# A helical minibinder against a TLDc domain

The binder covers a patch of loops, strands and a short stretch of helix on its target, a TLDc domain-containing protein from Glomeraceae. Aromatic and aliphatic side chains lie there among polar and charged ones, facing the second and third helices of the 73-residue minibinder.

Target sequence: MTAKKNNIDSKIITTQHAELISKWIDRLKITDEIKTAYKFNLLLRGSRDGFTVEKFHEICDNKSHTITIIKVKNSNEILGGYNPIEWESNYYGNFGTTKDSFIFSFKNSGDIESYILSRVENEEFAIHNYRTNGPRFGDDLALISNYGFCENNHYENQIRETTNDFFVEEYEVFQVIR

Starting binder: MSEAEALAEEQKEALKELYEELVAEGIDPDNISAIEELYEILKVLQKRIEEGWSLERAEAFFRRAFEFVAAQQ

Backbone model:
């Protein structure tokens, strides 16, 4: 086997989850072997660095190829997103265009058939950069401090069974390096 | 005044009123970041009320968000 192990310093996801995310970034099938391992460098962890929007931008602005991982409070849900372009702070907000961002759910951890991948459809609205929001993927997945929402607008699939807003138990941001 | 400029002025007035209320409730008057975060959450919750959330539900959710943000200052 020539596959390399994807290491991740996460309190939320496993190395198996990191491997799957790596396959999604490279547009591989689940059954394909990874030829190149990504390194997942921890940038931010809410319980370590704080949950404020200000802290997210202080740490993550100008960083590209990031993975956001969210543990939903009082739920088994793990949500996340991949942003291949740079995060920014903008008073009025701006849109980042990419064909390669996606959001996802590890709804039942350990049950790969329950996982949901949702790639961006309206690529011009893939990423929203607002100085008053944390990470935001279109109008589909966003955090504001410890509060989040998830809907289906610019990404291809609904990743939750509900449109109820949620509180965050923990979130992490990693930079993905090849 | 353009429509975009009129909307920005309306948002400034709403933020000013919220600022005064939040400071009265114990948010540090210098913590503009916290006030702006709570304002964004309130705007989302107002949309949820239009979509069918009860006022009681929205108020309870906002109270928990307020407590979290206040605890971090």
């Amino acid at each position: 086997m020539t596959a390399k192990k994807n290491n991740i310093d996460s309190k939320i996801i496993t190395t198996q989850h990191a491997e799957l995310i790596s396959k999604w970034i490279d547009r591989l099938k689940i059954t394909d072997e990874i030829k190149t391992a990504y390194k997942f460098n921890l940038l931010l962890r809410g319980s370590r660095d704080g949950f404020t929007v200000e802290k997210f931008h202080e740490i993550c602005d100008n960083k590209s190829h990031t993975i956001t991982i969210i543990k939903v409070k009082n739920s088994n849900e793990i949500l996340g997103g991949y942003n291949p372009i740079e995060w920014e702070s903008n008073y009025y907000g701006n849109f980042g265009t990419t064909k390669d961002s996606f959001i996802f759910s590890f709804k039942n951890s350990g049950d790969i058939e329950s996982y949901i991948l949702s790639r961006v459809e309206n690529e011009e609205f893939a990423i929203h950069n607002y100085r008053t929001n944390g990470p935001r993927f279109g109008d589909d997945l966003a955090l504001i401090s410890n509060y989040g929402f998830c809907e289906n607008n610019h990404y291809e699939n609904q990743i939750r069974e509900t449109t109820n807003d949620f509180f965050v138990e923990e979130y992490e941001v990693f930079q993905v390096i090849r | 005044m353009s429509e975009a400029e009129a909307l920005a002025e309306e948002q400034k007035e709403a933020l000013k009123e919220l600022y005064e209320e939040l400071v009265a409730e114990g948010i540090d008057p210098d913590n503009i970041s916290a006030i702006e975060e709570l304002y964004e959450i309130l705007k989302v919750l107002q949309k949820r009320i239009e979509e069918g959330w009860s006022l009681e539900r929205a108020e309870a959710f906002f109270r928990r968000a307020f407590e979290f943000v206040a605890a971090q200052q």

Nothing here comes from an assay: every structure and every effect on binding is a model's prediction. Each round makes one edit to the parent sequence, meaning the best binder so far.

## The aromatic patch and its borders

Is F68R bad news for binding? Yes, predicted binding suffers. In the parent sequence, F68 on helix 3 rests against the target's F51 and N146. With arginine there, the model cannot place the binder reliably. A long, positively charged side chain may suit this spot poorly, and F68 stays.

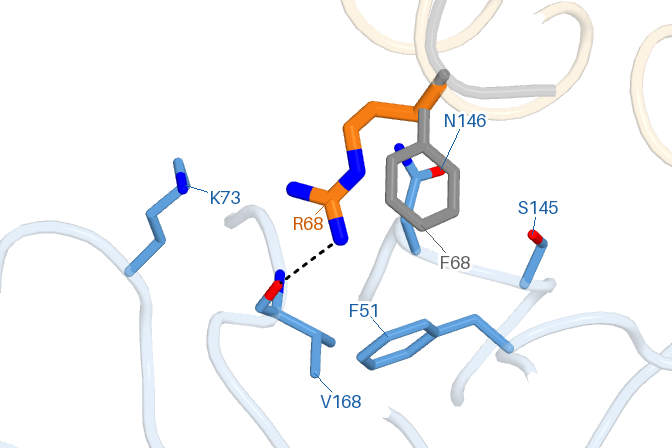
F68R near target F51, K73, S145 and N146, with the old side chain gray, the new one orange and target residues blue. Here and below, any dashes link polar atoms that lie close in one sampled model; the text counts only contacts that most of the models share.

Does A65I reduce the binder's affinity for the target? Yes, it reduces the predicted affinity. A65, on helix 3, only grazes target N146 and F167, and the isoleucine variant has no dependable binding geometry. Light contact need not mean spare room, and a bulky, branched side chain may not fit. The edit is dropped.

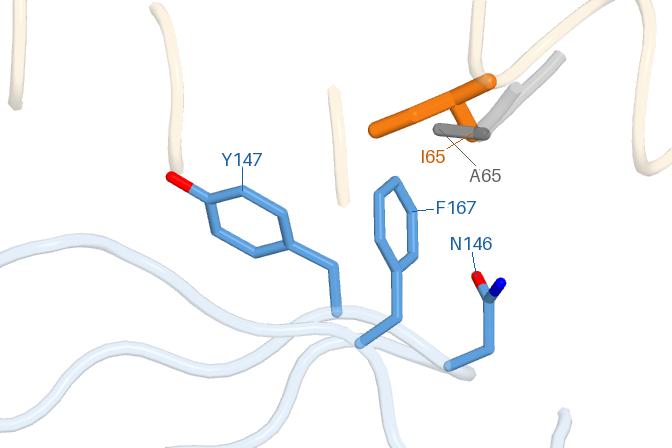
A65I overlaid on the parent's pose, with target N146, Y147 and F167.

Does I41F give the target a stronger partner than the parent sequence? No, a weaker one is predicted. I41 on helix 2 nestles against target I144 and Y147, whereas the variant's placement is uncertain. Phenylalanine is also hydrophobic, so its larger, rigid ring is the likelier problem. I41 stays.

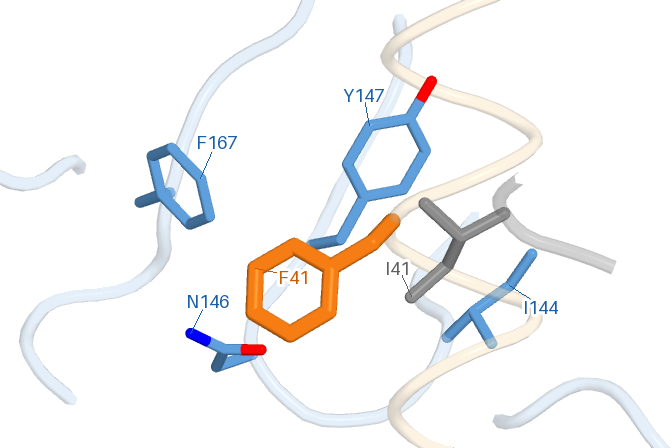
I41F overlaid on the parent's pose, with target I144, N146, Y147 and F167.

In which direction does A65M push binding? Downward, in the model. Alanine's light touch on target N146 and F167 gives way to a poorly defined complex. Methionine is flexible and unbranched, which suggests that size matters more than branching here. Alanine is retained.

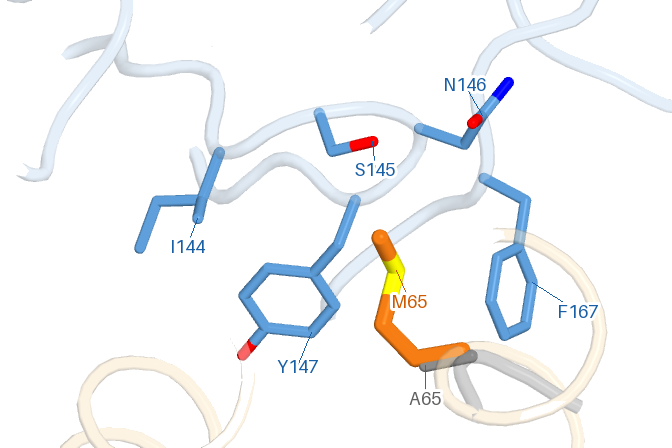
A65M beside target I144, S145, N146, Y147 and F167.

## Polar contacts along helix 2

Is R48F bad news for binding? Yes, computed binding suffers. The binder's R48 forms salt bridges with target E151 and D165 and also lies against the latter. Phenylalanine offers these acids no countercharge, which plausibly explains why the model finds no convincing arrangement for it. R48 stays.

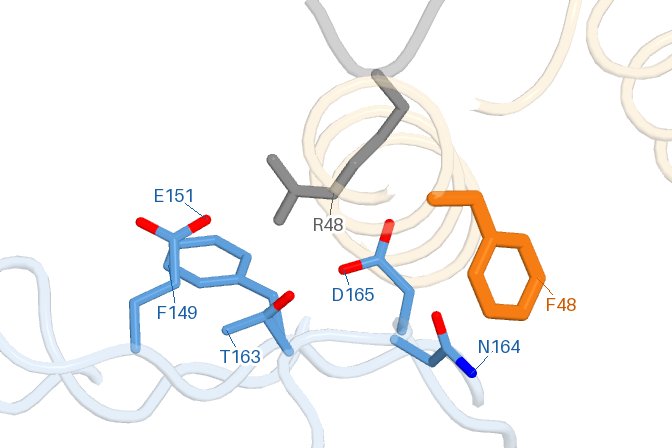
R48F overlaid on the parent's pose, with target F149, E151 and D165.

Does E37H reduce affinity for the target? Yes, the modelled affinity falls. The binder's E37 leans on target V53 and hydrogen-bonds to its backbone. With histidine, the complex is too uncertain to read. The ring may be unable to match glutamate's reach and bonding geometry, and the edit is discarded.

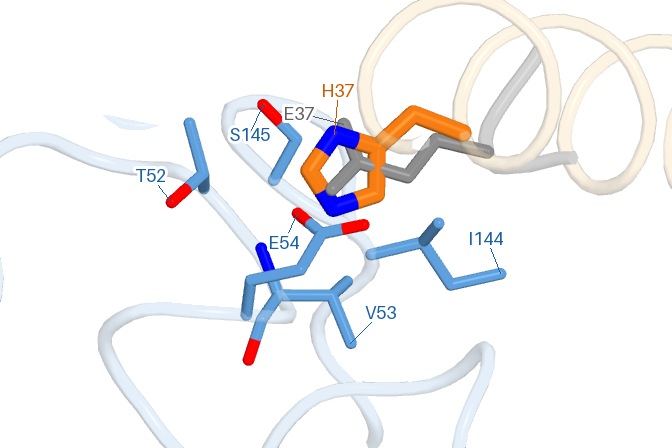
E37H beside target T52, V53, E54 and I144.

Does E36K make the binder a stronger partner? No, a weaker one, by prediction. The binder's E36 forms a salt bridge with target R131 and touches T132. Lysine would put a positive charge beside that arginine, a likely source of repulsion, though the variant yields no trustworthy structure to confirm it. E36 remains.

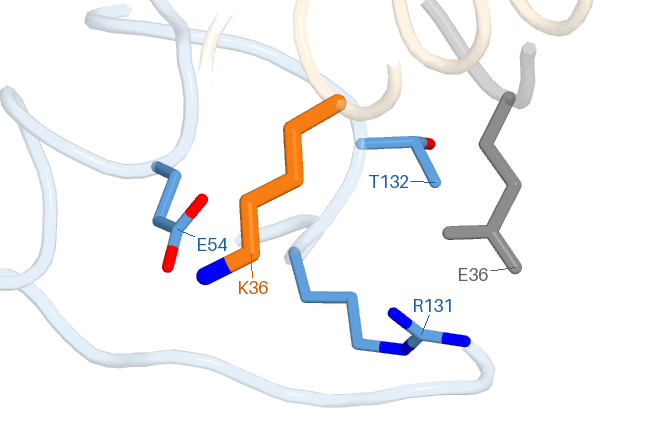
E36K overlaid on the parent's pose, with target E54, R131 and T132.

## Helix 3 opposite target N146

Which way does A65T push binding? Downward, according to the model. Where alanine brushes target N146 and F167, threonine leaves the binder's position unresolved. Even this modest, polar enlargement seems too much, and threonine's lower preference for helices may contribute. The starting binder remains the parent sequence.

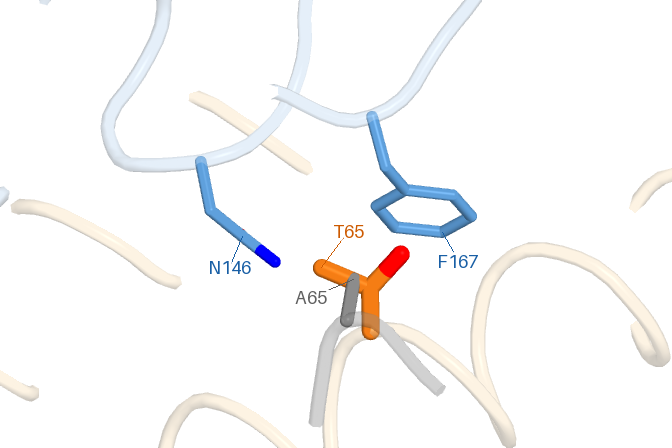
A65T overlaid on the parent's pose, with target N146 and F167.

## The amino-terminal part of helix 2

Is I32E bad news for binding? No, good news: predicted binding rises greatly, and the variant becomes the parent sequence. Neither isoleucine nor glutamate at this helix 2 position keeps a consistent contact with the target, so contacts do not explain the gain. Acidic residues often stabilize the beginning of a helix, but that is only a possibility here.

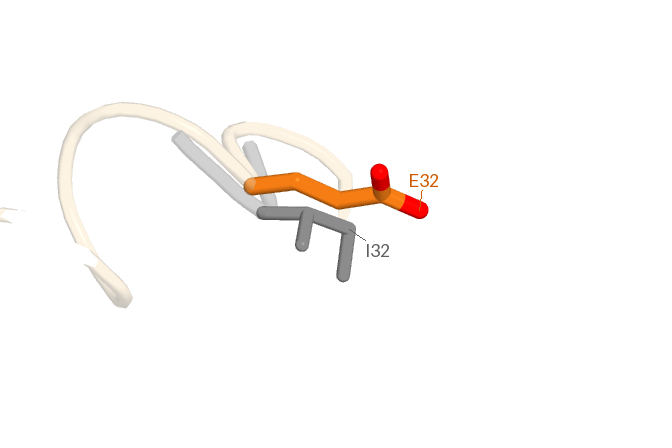
I32E, with no target residue near enough to be drawn.

Does E37S reduce the binder's affinity? Yes, it sharply reduces the predicted affinity. In the parent sequence, E37 lies against target T52 and V53 and hydrogen-bonds to the V53 backbone, while serine merely skims V53 and I144. Binder E40 also loses its hydrogen bond to target T132, and binder F68 its contact with target F51. Glutamate's reach may therefore help seat the whole binder, and it is kept.

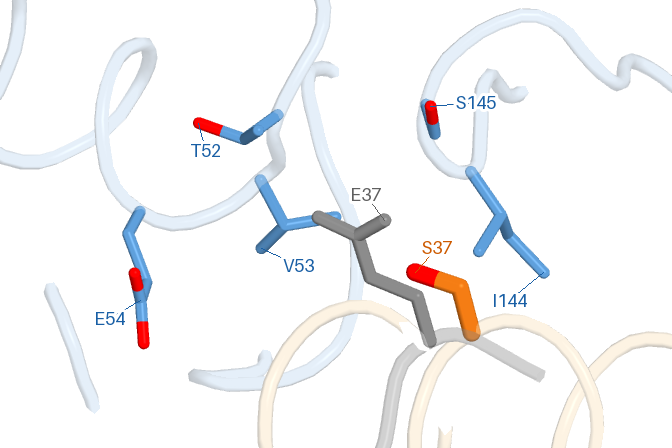
E37S beside target T52, V53, E54 and I144.

## Around target K73 and R131

Does R64E give the target a stronger partner than the parent sequence? Yes, a stronger one is predicted. On helix 3, both the old arginine and the new glutamate rest on target F167, but glutamate adds a salt bridge to target K73. That charge pairing is the likely benefit. Elsewhere, binder S33 gains a hydrogen bond to target E54, and binder E37 reaches target I144. R64E joins I32E in the parent sequence.

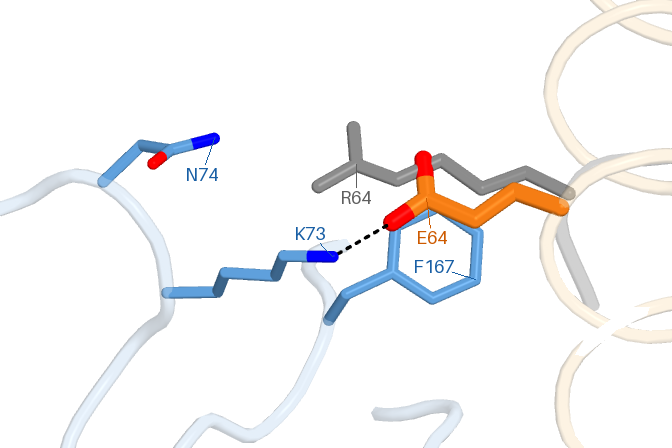
R64E beside target K73, N74 and F167.

In which direction does E36D push binding? Nowhere much: predicted binding stays about level. Aspartate preserves the salt bridge with target R131 and the contact with T132, although binder S33 loses its hydrogen bond to target E54. Taken with E36K, this suggests that charge matters more than length here. The parent sequence keeps E36.

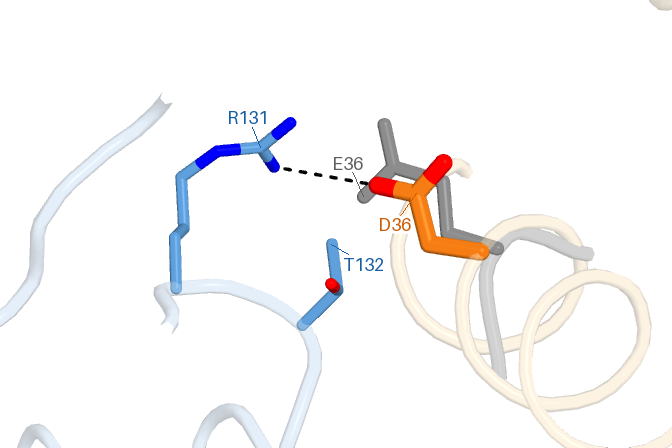
E36D beside target R131 and T132.

## The contact face of helix 3

Is F68H bad news for binding? No, the prediction is roughly neutral. Histidine sits against target F51 and N146 just as phenylalanine does, so a smaller, more polar ring appears adequate. The edit is not carried forward.

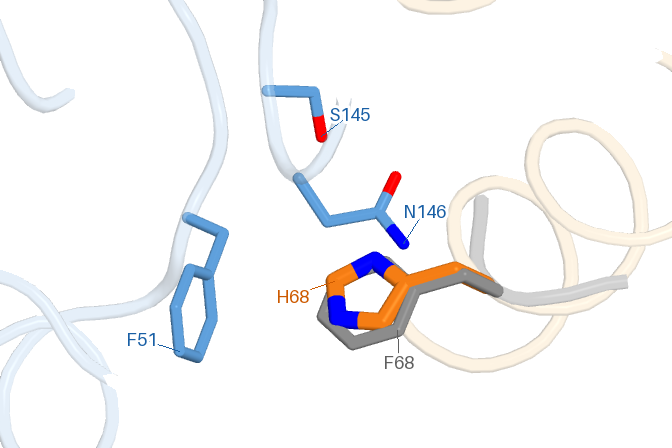
F68H beside target F51, S145 and N146.

Does A65L reduce affinity for the target? Yes, computed affinity drops steeply. Alanine lightly touches target N146, Y147 and F167, whereas leucine presses against F167. Meanwhile, binder E37 loses contact with target I144, and binder E40 loses a hydrogen bond to target N133. Binder E51 also parts from the like-charged target E151, evidently without compensating. The extra bulk may shift the binder on its site, and A65 stays.

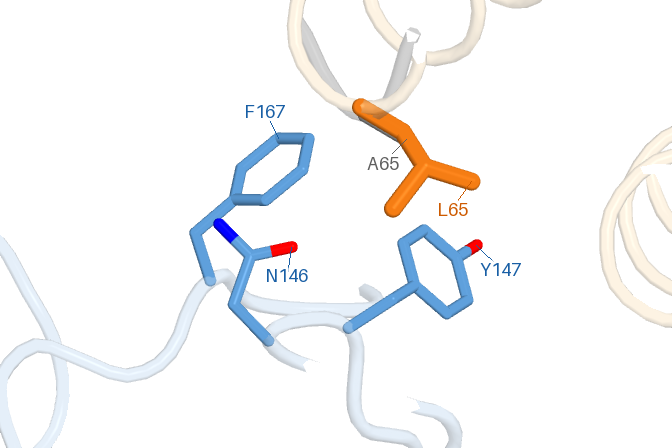
A65L beside target N146, Y147 and F167.

Does F68A give the target a stronger partner? No, the model rates it about equivalent. Alanine still touches target N146 but gives up F51, while binder A65 settles against target F167. The ring thus seems dispensable, so F68R may have suffered from arginine's charge or length, although it was tried in an earlier parent sequence. F68 is retained.

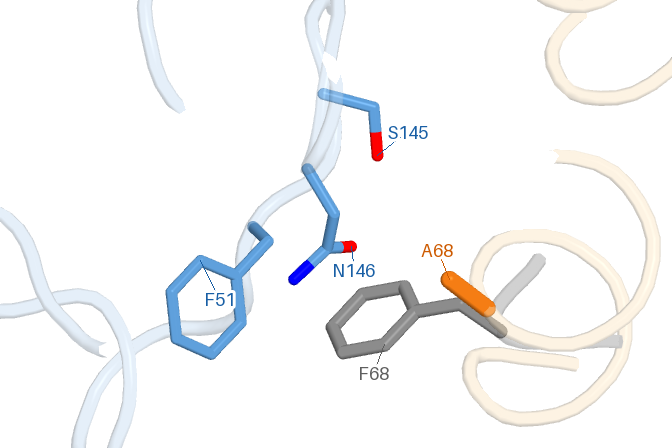
F68A beside target F51, S145 and N146.

Which way does R57E push binding? Neither way: modelled binding is about the same. The binder's R57 hydrogen-bonds to target N164, and glutamate makes no lasting contact in its place. That bond apparently contributes little, and the parent sequence is unchanged.

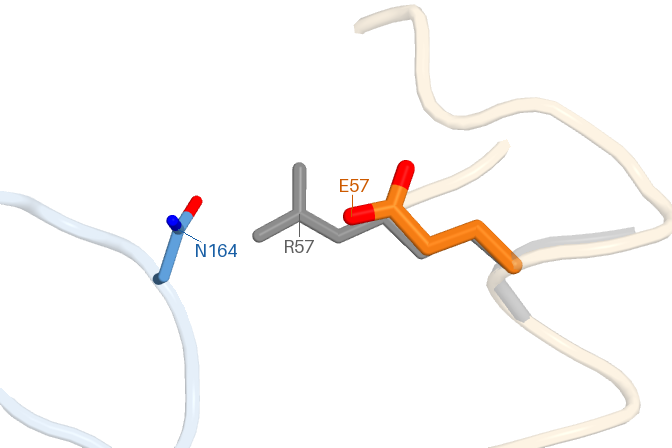
R57E beside target N164.

## The target loops around T132 and S145

Is E40V bad news for binding? No, it is neutral news, with little predicted change. E40 on helix 2 hydrogen-bonds to target T132 and N133 and lies against T132 and I144. Valine keeps only the I144 contact. Surface hydrogen bonds compete with water, so their net value here may be small. E40 stays in the parent sequence.

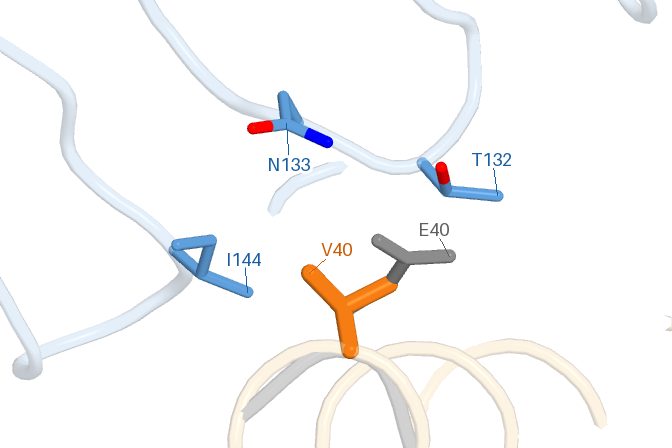
E40V beside target T132, N133 and I144.

Does V69I reduce the binder's affinity? No, it raises the predicted affinity, and the edit is kept. V69 on helix 3 scarcely reaches target S145, whereas isoleucine, one carbon larger, fits against it. The closer fit probably accounts for the gain, which comes even though binder S33 loses its hydrogen bond to target E54.

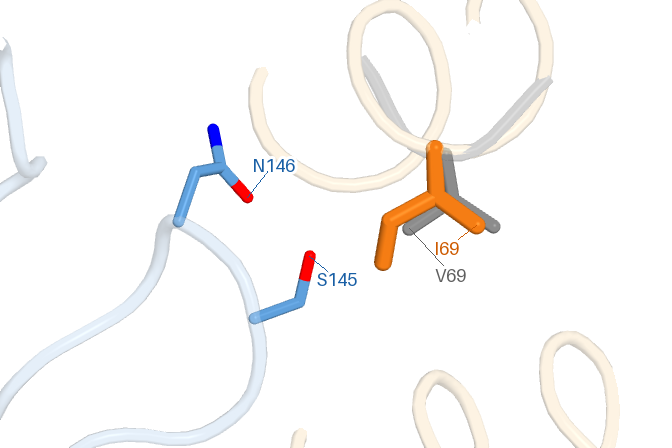
V69I beside target S145 and N146.

## The whole interface

The best design carries I32E/R64E/V69I. Its interface is modelled with confidence, and it is predicted to bind far better than the starting binder.

Final binder: MSEAEALAEEQKEALKELYEELVAEGIDPDNESAIEELYEILKVLQKRIEEGWSLERAEAFFREAFEFIAAQQ

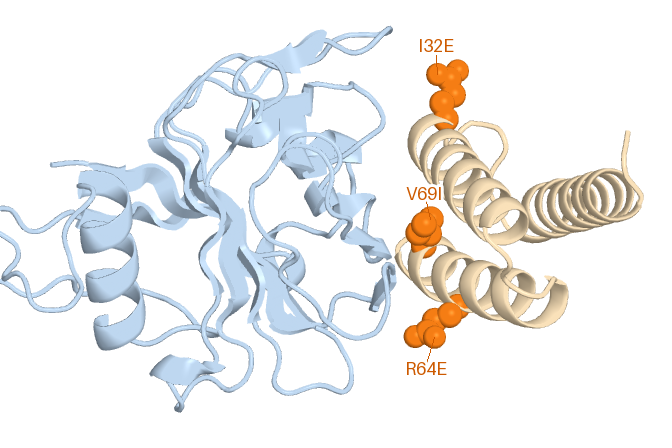
The final complex, with the target pale blue, the binder pale orange and the side chains that differ from the start as orange spheres.

The predictions favor a hydrophobic center of closely fitted side chains. Binder I41 meets target I144 and Y147, and does better than phenylalanine. Binder V44, L45 and F61 together cover target F149, Y147 and F167, though no round tests them. At binder position 65, alanine beats every larger residue tried, while position 69 benefits from isoleucine's reach toward target S145.

Around that center, the predictions favor complementary charges on the binder: an acid at 36 for target R131, glutamate at 64 for target K73, and arginine at 48 for target E151 and D165. They also favor glutamate at 37, bonded to the backbone of target V53, and at 32, for reasons the contacts do not reveal. Binder positions 40, 57 and 68 are more forgiving, accepting valine, glutamate, and histidine or alanine, respectively.

In the binder, the predictions argue against added bulk at 65, phenylalanine at 41 or 48, histidine or serine at 37, lysine at 36 and arginine at 68.